# Designing a minibinder against an iron-sulfur cluster assembly accessory protein

The target was an iron-sulfur cluster assembly accessory protein from Alphaproteobacteria.

Target sequence: MNKNIISITDSAAEHIKSLLKKDNKKPIGIGVNIESGGCSGSKYKFEYVYKKKELDEEIIDKGVSVFVNPSTVLKIFGTKLDYVDEKIKSGFVFINPNEKGKCGCGDSVLL

Starting minibinder sequence: NNEFEELEELLEENNEDYPRLLLKYLRLLIKQFFERLEEIRADGPDSEMIEALKEFFNRILRRFRRLLDKAGDPEAQREFRRIVREFRRRLN

Computed backbone of the complex, before any changes:
């Protein structure tokens, strides 16, 4: 089931684990939401999750949990969650393993 | 996309329109499902990914059915069944 929605790279998983360790409130994972706008007509917002919402999907891969509402699942279906640490910009991104370019402009605004 | 954000916020409230909001949200998800399905087909048919997408959406339909049953609104339950029948017809 987990590979059927998205996969999570080793880089992204390690960064998520690091973020969860630093938070005193003991989050259970991170959540992904879509906001209007952005490079591809969508902008992703990442946040800590302390309790799973009723409609959320929980994606478990490489020992981390990512929570995604159904609308966002449909948009990211078949992509890979990666973490990029470049000199100019760092952040989470969704990439299509079969395509050029990234599916959206991800940002760790709340993390 | 703004419409999804509004509906998600309203669904978190204790709202007497809850069954109607669920159905409205489901209709938008179905529209988005077929848009995503067409995108996947256009990238070159991937039968494993298409079946995974269908399986995911079947879970969504089951979750919405359970939520609507719990709300106890017979009219909403009938409308849900009509929506599902149309969804399956379009899927073929």
């Amino acid at each position: 089931m987990n590979k059927n929605i998205i996969s999570i790279t080793d880089s992204a998983a390690e960064h998520i684990k690091s973020l969860l360790k630093k938070d005193n409130k003991k989050p259970i994972g991170i959540g992904v939401n879509i906001e209007s706008g952005g490079c591809s007509g969508s902008k992703y917002k990442f946040e800590y999750v302390y309790k799973k919402k009723e409609l959320d999907e929980e994606i478990i891969d490489k020992g981390v949990s990512v929570f995604v509402n159904p609308s966002t699942v449909l948009k990211i279906f078949g992509t890979k969650l990666d973490y990029v640490d470049e000199k100019i910009k760092s952040g989470f991104v969704f990439i299509n393993p079969n395509e050029k370019g990234k599916c959206g402009c991800g940002d760790s605004v709340l993390l | 996309n703004n419409e999804f954000e509004e509906l998600e916020e309203l669904l978190e409230e204790n709202n007497e329109d809850y069954p109607r909001l669920l159905l409205k949200y489901l209709r938008l998800l179905i529209k988005q499902f077929f848009e995503r399905l067409e995108e996947i087909r256009a990238d070159g048919p991937d039968s494993e990914m298409i079946e995974a997408l269908k399986e995911f959406f079947n879970r969504i339909l089951r979750r919405f059915r359970r939520l609507l049953d719990k709300a106890g609104d017979p009219e909403a339950q009938r409308e849900f069944r009509r929506i599902v029948r149309e969804f399956r017809r379009r899927l073929n």

All structures and binding effects described here were computed rather than measured.

## Mutant 1

Leucine in place of both Gln32 and Ala52 made for a better predicted binder than the starting design. Leu32 gave up glutamine's hydrogen bonds to target Ser71 but still lay against Ser71, Leu74 and Lys75. Leu52 kept alanine's contact with target Phe77 and exchanged Asn4 for Lys3. More nonpolar surface beside target Leu74 and Phe77 probably helped, though neither mutation was tested alone. This mutant became the reference, the design on which further mutations were made.

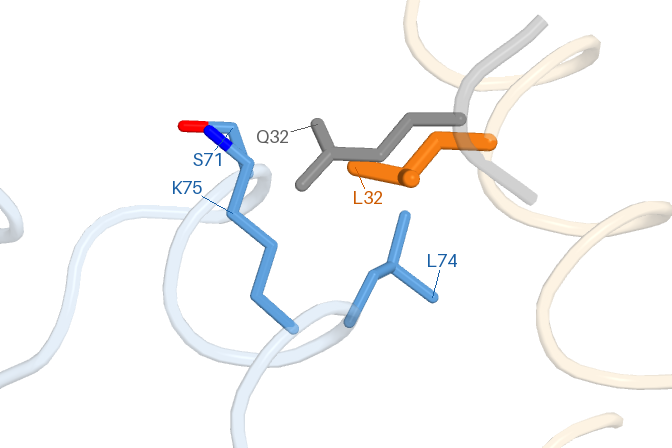
Leucine (orange) in place of Gln32 (gray), with target Ser71, Leu74 and Lys75 in blue. These views use one predicted model apiece and draw its polar contacts as dashes; only those that persist from model to model count as bonds in the text.

## Mutant 2

Taken together, asparagine in place of Phe56 and glutamate in place of Arg63 appeared to disfavor binding in the model. The phenyl ring had spanned target Ile5, Glu57, Pro70, Val73 and Leu74, whereas asparagine reached only Ile5. Glutamate lost arginine's salt bridge to target Glu57 and its hydrogen bonds to the target backbone. Either loss could explain the decline, and the reference was kept.

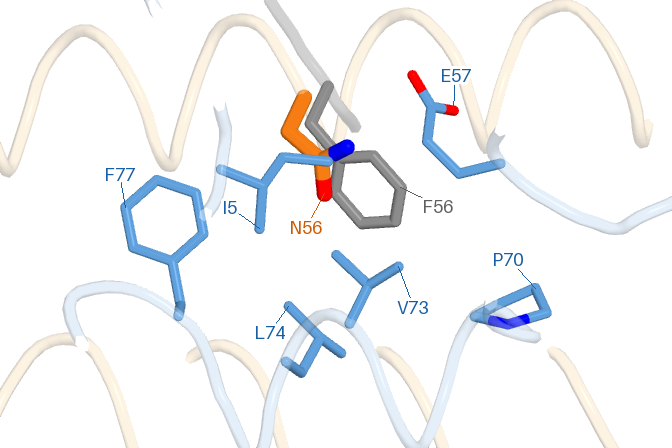
Asparagine in place of Phe56, with target Ile5, Glu57, Pro70, Val73, Leu74 and Phe77.

## Mutant 3

With isoleucine in place of Asn1 and Phe33, serine in place of Leu29 and tyrosine in place of Leu53, predicted affinity was far lower. Ile33 and Tyr53 both met target Leu74, but the small, polar Ser29 let go of target Pro70 and Ser71. Binder Tyr25 and Leu32 also lost contacts, suggesting that helix 2 sat less snugly. The mutant was discarded.

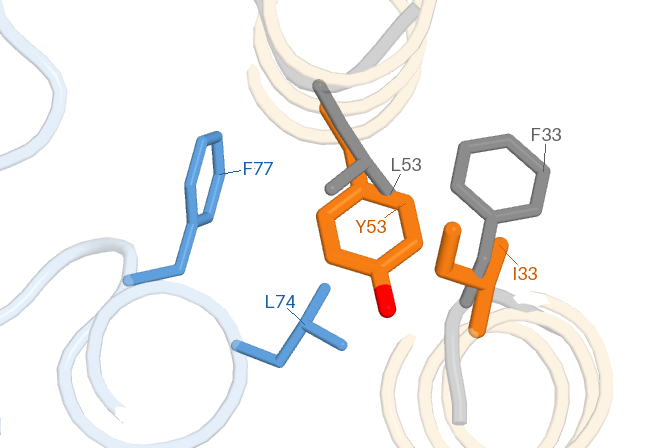
Tyrosine in place of Leu53 and isoleucine in place of Phe33, with target Leu74 and Phe77.

## Mutant 4

Serine in place of Phe4, isoleucine in place of Phe33, glutamine in place of Leu52 and methionine in place of Phe56 were jointly predicted to be about affinity-neutral. Ser4 only grazed target Ser71, and Gln52 left target Phe77. Met56 still covered target Ile5 and Val73, while binder Leu29, Ile33 and Phe57 settled against target Leu74, perhaps offsetting the losses. The reference stood.

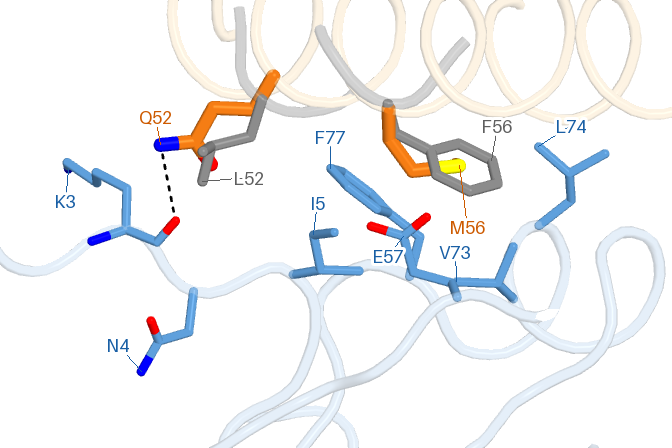
Methionine in place of Phe56 and glutamine in place of Leu52, near target Lys3, Ile5, Val73 and Phe77.

## Mutant 5

Arginine in place of Glu5 and methionine in place of Leu67 brought essentially no predicted change from the reference. Arg5 lost a hydrogen bond to the backbone of target Ser36, which suggested that this bond mattered little. Methionine, nonpolar like leucine, rested on the same target residues, Glu54 and Leu55. Neither mutation was kept.

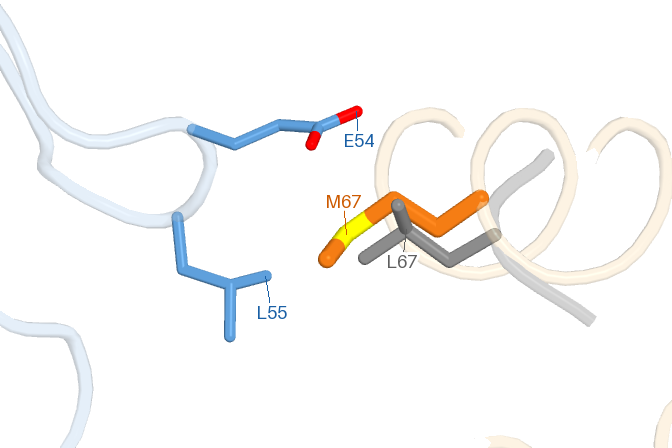
Methionine in place of Leu67, with target Glu54 and Leu55.

## Mutant 6

With tyrosine in place of Phe4, aspartate in place of Glu5 and Glu55, and valine in place of Leu67, the binder gained predicted affinity. In helix 1, Phe4 had touched target Ser71. Tyr4 instead lay among target Lys53, Leu55, Asn69 and Pro70 and hydrogen-bonded to the side chain and backbone of Asp56. That site plausibly suited a ring with a polar tip.

Asp5 traded the bond to target Ser36 for a salt bridge with Lys53. Binder Asp55 made no lasting contact, and Val67 retained only target Glu54. The helix 1 mutations seemed the likeliest contributors, although none was isolated. All four were carried into the new reference.

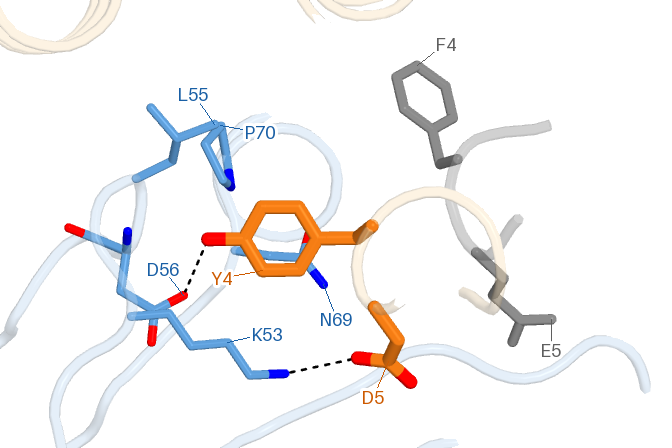
Tyrosine in place of Phe4 and aspartate in place of Glu5, with the old binder overlaid on the new pose beside target Lys53, Leu55, Asp56, Asn69 and Pro70.

## Mutant 7

Lysine in place of Asn1 and Arg59, valine in place of Tyr25 and threonine in place of Met49 made for a far worse predicted binder. Tyr25, in helix 2, had covered target Leu55, Pro70 and Ser71 and hydrogen-bonded to Ser71. Valine, presumably too short, did none of this. Thr49 lost target Gly78, while Lys59 preserved the salt bridge to target Glu57. The reference was retained.

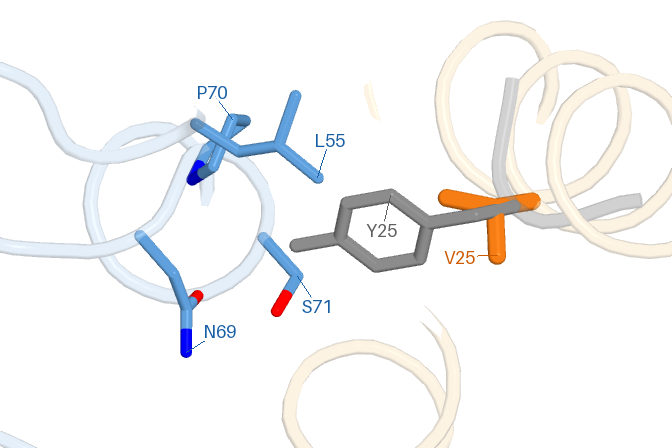
Valine in place of Tyr25, with target Leu55, Asn69, Pro70 and Ser71.

## Mutant 8

In combination, methionine in place of Tyr25, phenylalanine in place of Arg36, valine in place of Phe56 and tyrosine in place of Arg63 were predicted to disfavor binding strongly. The original residues had supplied broad packing and polar bonds to target Asp56, Glu57, Ser71 and Phe77. The mutant could not be placed reliably on the target, so its contacts could not be interpreted, and it was dropped.

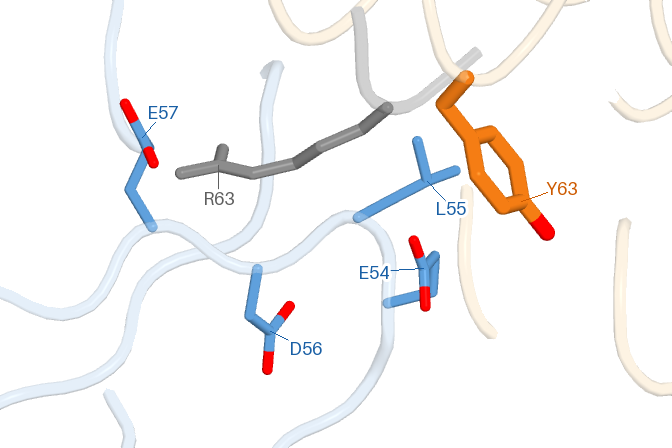
Tyrosine in place of Arg63, with target Glu54, Leu55, Asp56 and Glu57.

## Mutant 9

With methionine in place of Glu8, phenylalanine in place of Leu21, glutamine in place of Arg36 and glutamate in place of Asp43, computed affinity was similar to the reference's. Met8 left target Lys53, and position 21 remained outside the interface. Gln36 still touched target Phe77 but no longer bonded to its backbone. Glu43 swapped a salt bridge with target Lys100 for a hydrogen bond to Asn98. These contacts seemed adaptable, but nothing was carried forward.

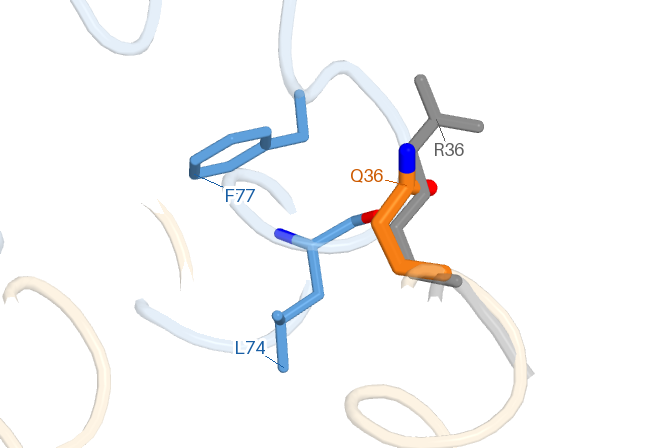
Glutamine in place of Arg36, with target Leu74 and Phe77.

## Mutant 10

Leucine in place of Tyr4, threonine in place of Leu32, isoleucine in place of Leu52 and glutamate in place of Arg59 resulted in a loss of predicted affinity. Lacking a hydroxyl, Leu4 lay against target Ser71 instead of bonding to Asp56. Thr32 held only target Leu74, while Ile52 kept target Phe77. The charge reversal at binder position 59 removed a salt bridge to target Glu57. Any of these losses may have mattered, and the reference stood.

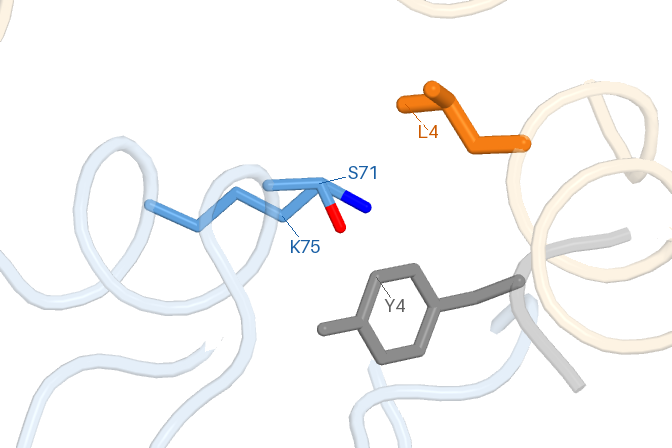
Leucine in place of Tyr4, with the old binder overlaid on the new pose beside target Ser71 and Lys75.

## Mutant 11

Aspartate in place of Asn1 and tryptophan in place of Met49 were computed to be roughly affinity-neutral. Binder position 1 stayed free of the target. Tryptophan kept methionine's contacts with target Phe77 and Gly78 and added Lys3 and Ile5, but the wider coverage apparently offered no net benefit. Neither mutation was adopted.

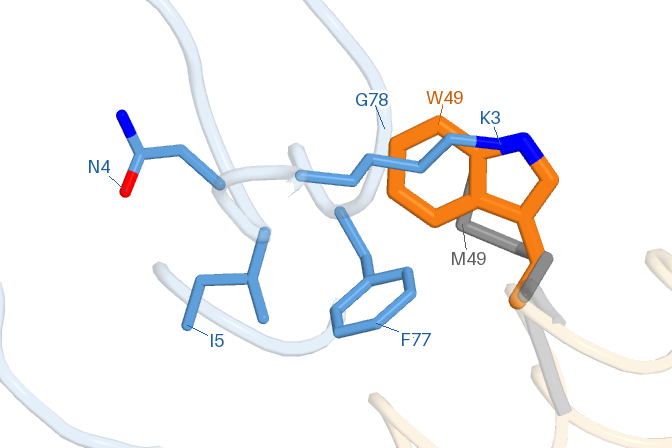
Tryptophan in place of Met49, with target Lys3, Asn4, Ile5, Phe77 and Gly78.

## Mutant 12

Isoleucine in place of Lys54 and arginine in place of Lys70 left predicted binding about unchanged. Neither of these helix 3 lysines had engaged the target steadily, nor did Ile54. Arg70 formed a salt bridge with target Glu54, possibly worth little because water competes for charged groups. The reference was kept.

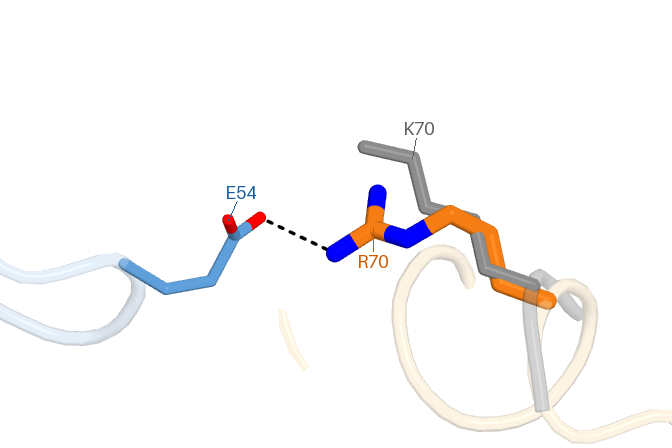
Arginine in place of Lys70, with target Glu54.

## Mutant 13

Phenylalanine in place of Tyr18, tryptophan in place of Tyr25, aspartate in place of Glu48 and tyrosine in place of Arg63 made for a much worse modelled binder. Trp25 covered target Leu55 and Pro70 but lost the hydrogen bonds to Ser71. Tyr63 touched target Glu54 and Leu55 but forfeited arginine's bonds to Asp56 and Glu57. Binder positions 18 and 48 made little or no contact. Aromatic bulk seemed a poor substitute for the polar bonds, and the mutant was set aside.

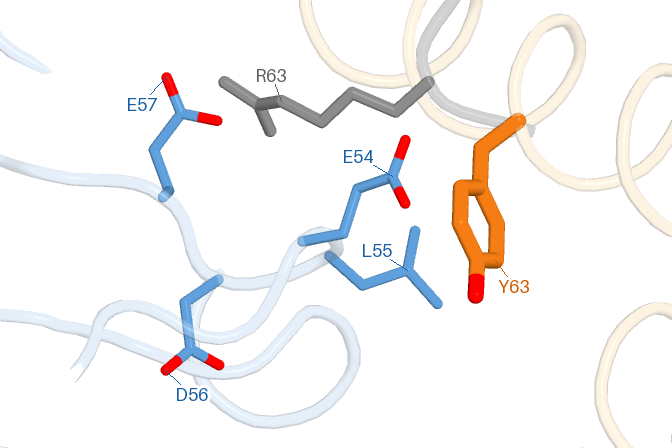
Tyrosine in place of Arg63, beside target Glu54, Leu55, Asp56 and Glu57.

## Mutant 14

Taken together, alanine in place of Asp5 and Leu52 and tryptophan in place of Glu12 and Phe64 appeared to disfavor modelled binding. Trp12 newly reached target Lys53, Leu55, Asp56, Asn69 and Pro70, while Trp64 stayed on target Leu55 and Ala52 on target Phe77. However, Ala5 lost the salt bridge to target Lys53, and binder Arg63 lost its packing. The added bulk may have disturbed an already occupied site. The reference remained.

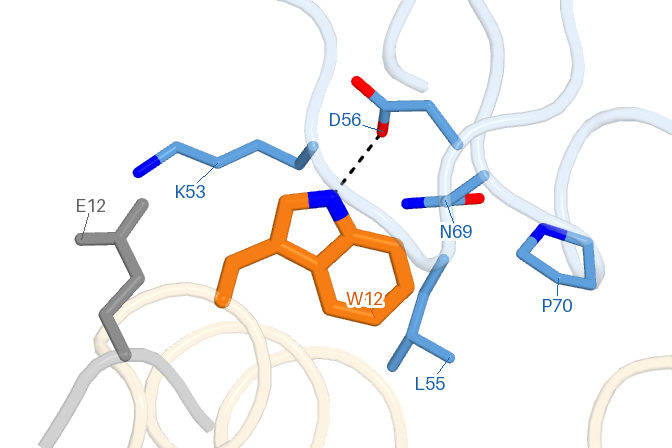
Tryptophan in place of Glu12, with the old binder overlaid on the new pose beside target Lys53, Leu55, Asp56, Asn69 and Pro70.

## Mutant 15

With alanine in place of Tyr25 and lysine in place of Arg59, predicted affinity was lower. Alanine made none of tyrosine's contacts with target Leu55, Pro70 and Ser71, and binder Phe56 also slipped off Pro70. Because Lys59 still paired with target Glu57, the missing tyrosine was the likelier cause. The mutations were not retained.

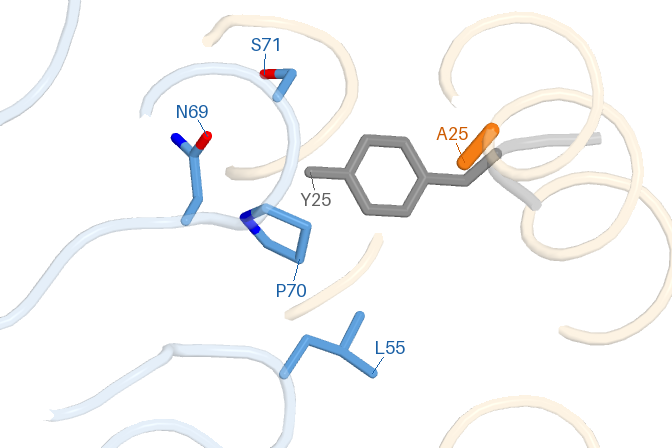
Alanine in place of Tyr25, with target Leu55, Asn69, Pro70 and Ser71.

## Mutant 16

Histidine in place of Tyr4, glutamine in place of Leu32, tyrosine in place of Phe33 and tryptophan in place of Arg63 were predicted to be affinity-reducing. His4 kept only target Asn69, and Trp63 bonded to target Glu54 instead of Asp56 and Glu57. Gln32 regained a hydrogen bond to target Ser71 and Tyr33 leaned on target Leu74, apparently without compensating. The reference was unchanged.

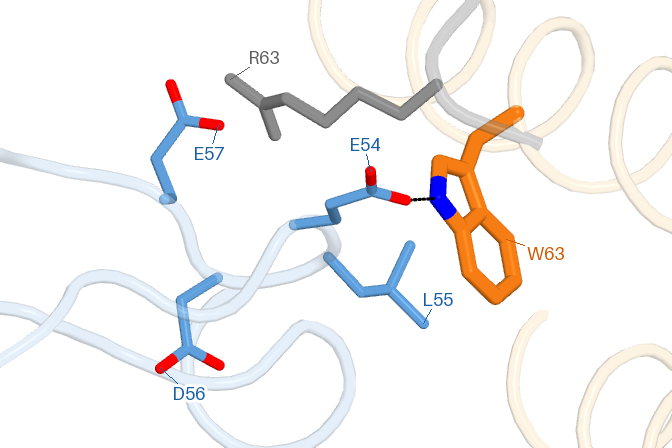
Tryptophan in place of Arg63, with target Glu54, Leu55, Asp56 and Glu57.

## Mutant 17

Arginine in place of Lys70 and serine in place of Gln77 gave no clear change in predicted binding. Arg70 again paired with target Glu54, while binder position 77, in helix 4, remained out of contact. As in mutant 12, the extra salt bridge seemed to add little, and the reference stood.

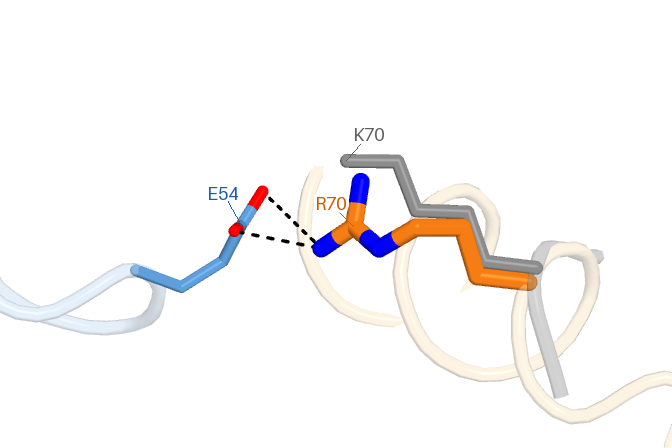
Arginine in place of Lys70, beside target Glu54.

## Mutant 18

With aspartate in place of Asn1, asparagine in place of Asp5, tryptophan in place of Tyr18 and tyrosine in place of Leu29, much predicted affinity was lost. Tyr29 still met target Pro70 and Ser71, but both it and binder Leu32 lost target Leu74, as though the ring were too large. Neutral Asn5 gave up the salt bridge to target Lys53, and binder positions 1 and 18 made no stable contact. The mutant was discarded.

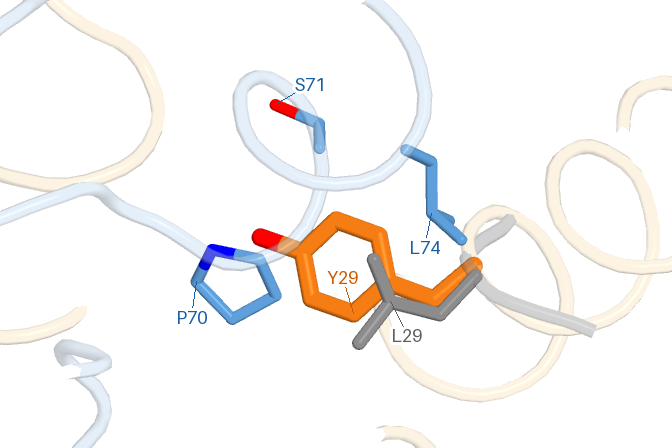
Tyrosine in place of Leu29, with target Pro70, Ser71 and Leu74.

## The final design

Mutant 6 was the best design overall, with a confidently modelled interface and better predicted binding than the start. It carried Leu32 and Leu52 from mutant 1, together with Tyr4, Asp5, Asp55 and Val67.

Final sequence: NNEYDELEELLEENNEDYPRLLLKYLRLLIKLFFERLEEIRADGPDSEMIELLKDFFNRILRRFRRVLDKAGDPEAQREFRRIVREFRRRLN

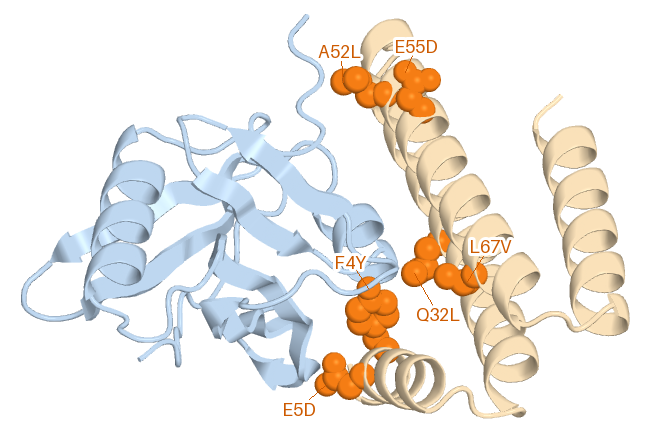
The final complex, with the target in pale blue, the binder in pale orange and the side chains that differ from the start as orange spheres.

## What the target wants from a binder

Because every mutant combined mutations, preferences at single positions remained inferences. The predictions favored nonpolar cover over target Pro70, Val73, Leu74 and Phe77, supplied by binder leucines 29, 32, 52 and 53 and a large hydrophobic residue at 56. They also favored tyrosines at binder positions 4 and 25, which lay against target Leu55 and Pro70 while hydrogen-bonding to Asp56 and Ser71, respectively. The preferred charges were binder Arg59 and Arg63 facing target Glu57, and binder Asp5 facing target Lys53.

The predictions disfavored every mutant that replaced binder Tyr4, Tyr25, Leu29, Leu32 or Arg63. Particular choices to avoid were serine or tyrosine at 29, polar residues at 32, aromatic rings at 63, and glutamate at 59 or 63. Binder positions 36, 43, 49, 52, 67 and 70 tolerated some variation, but extra contacts from Trp49 or Arg70 brought no predicted gain.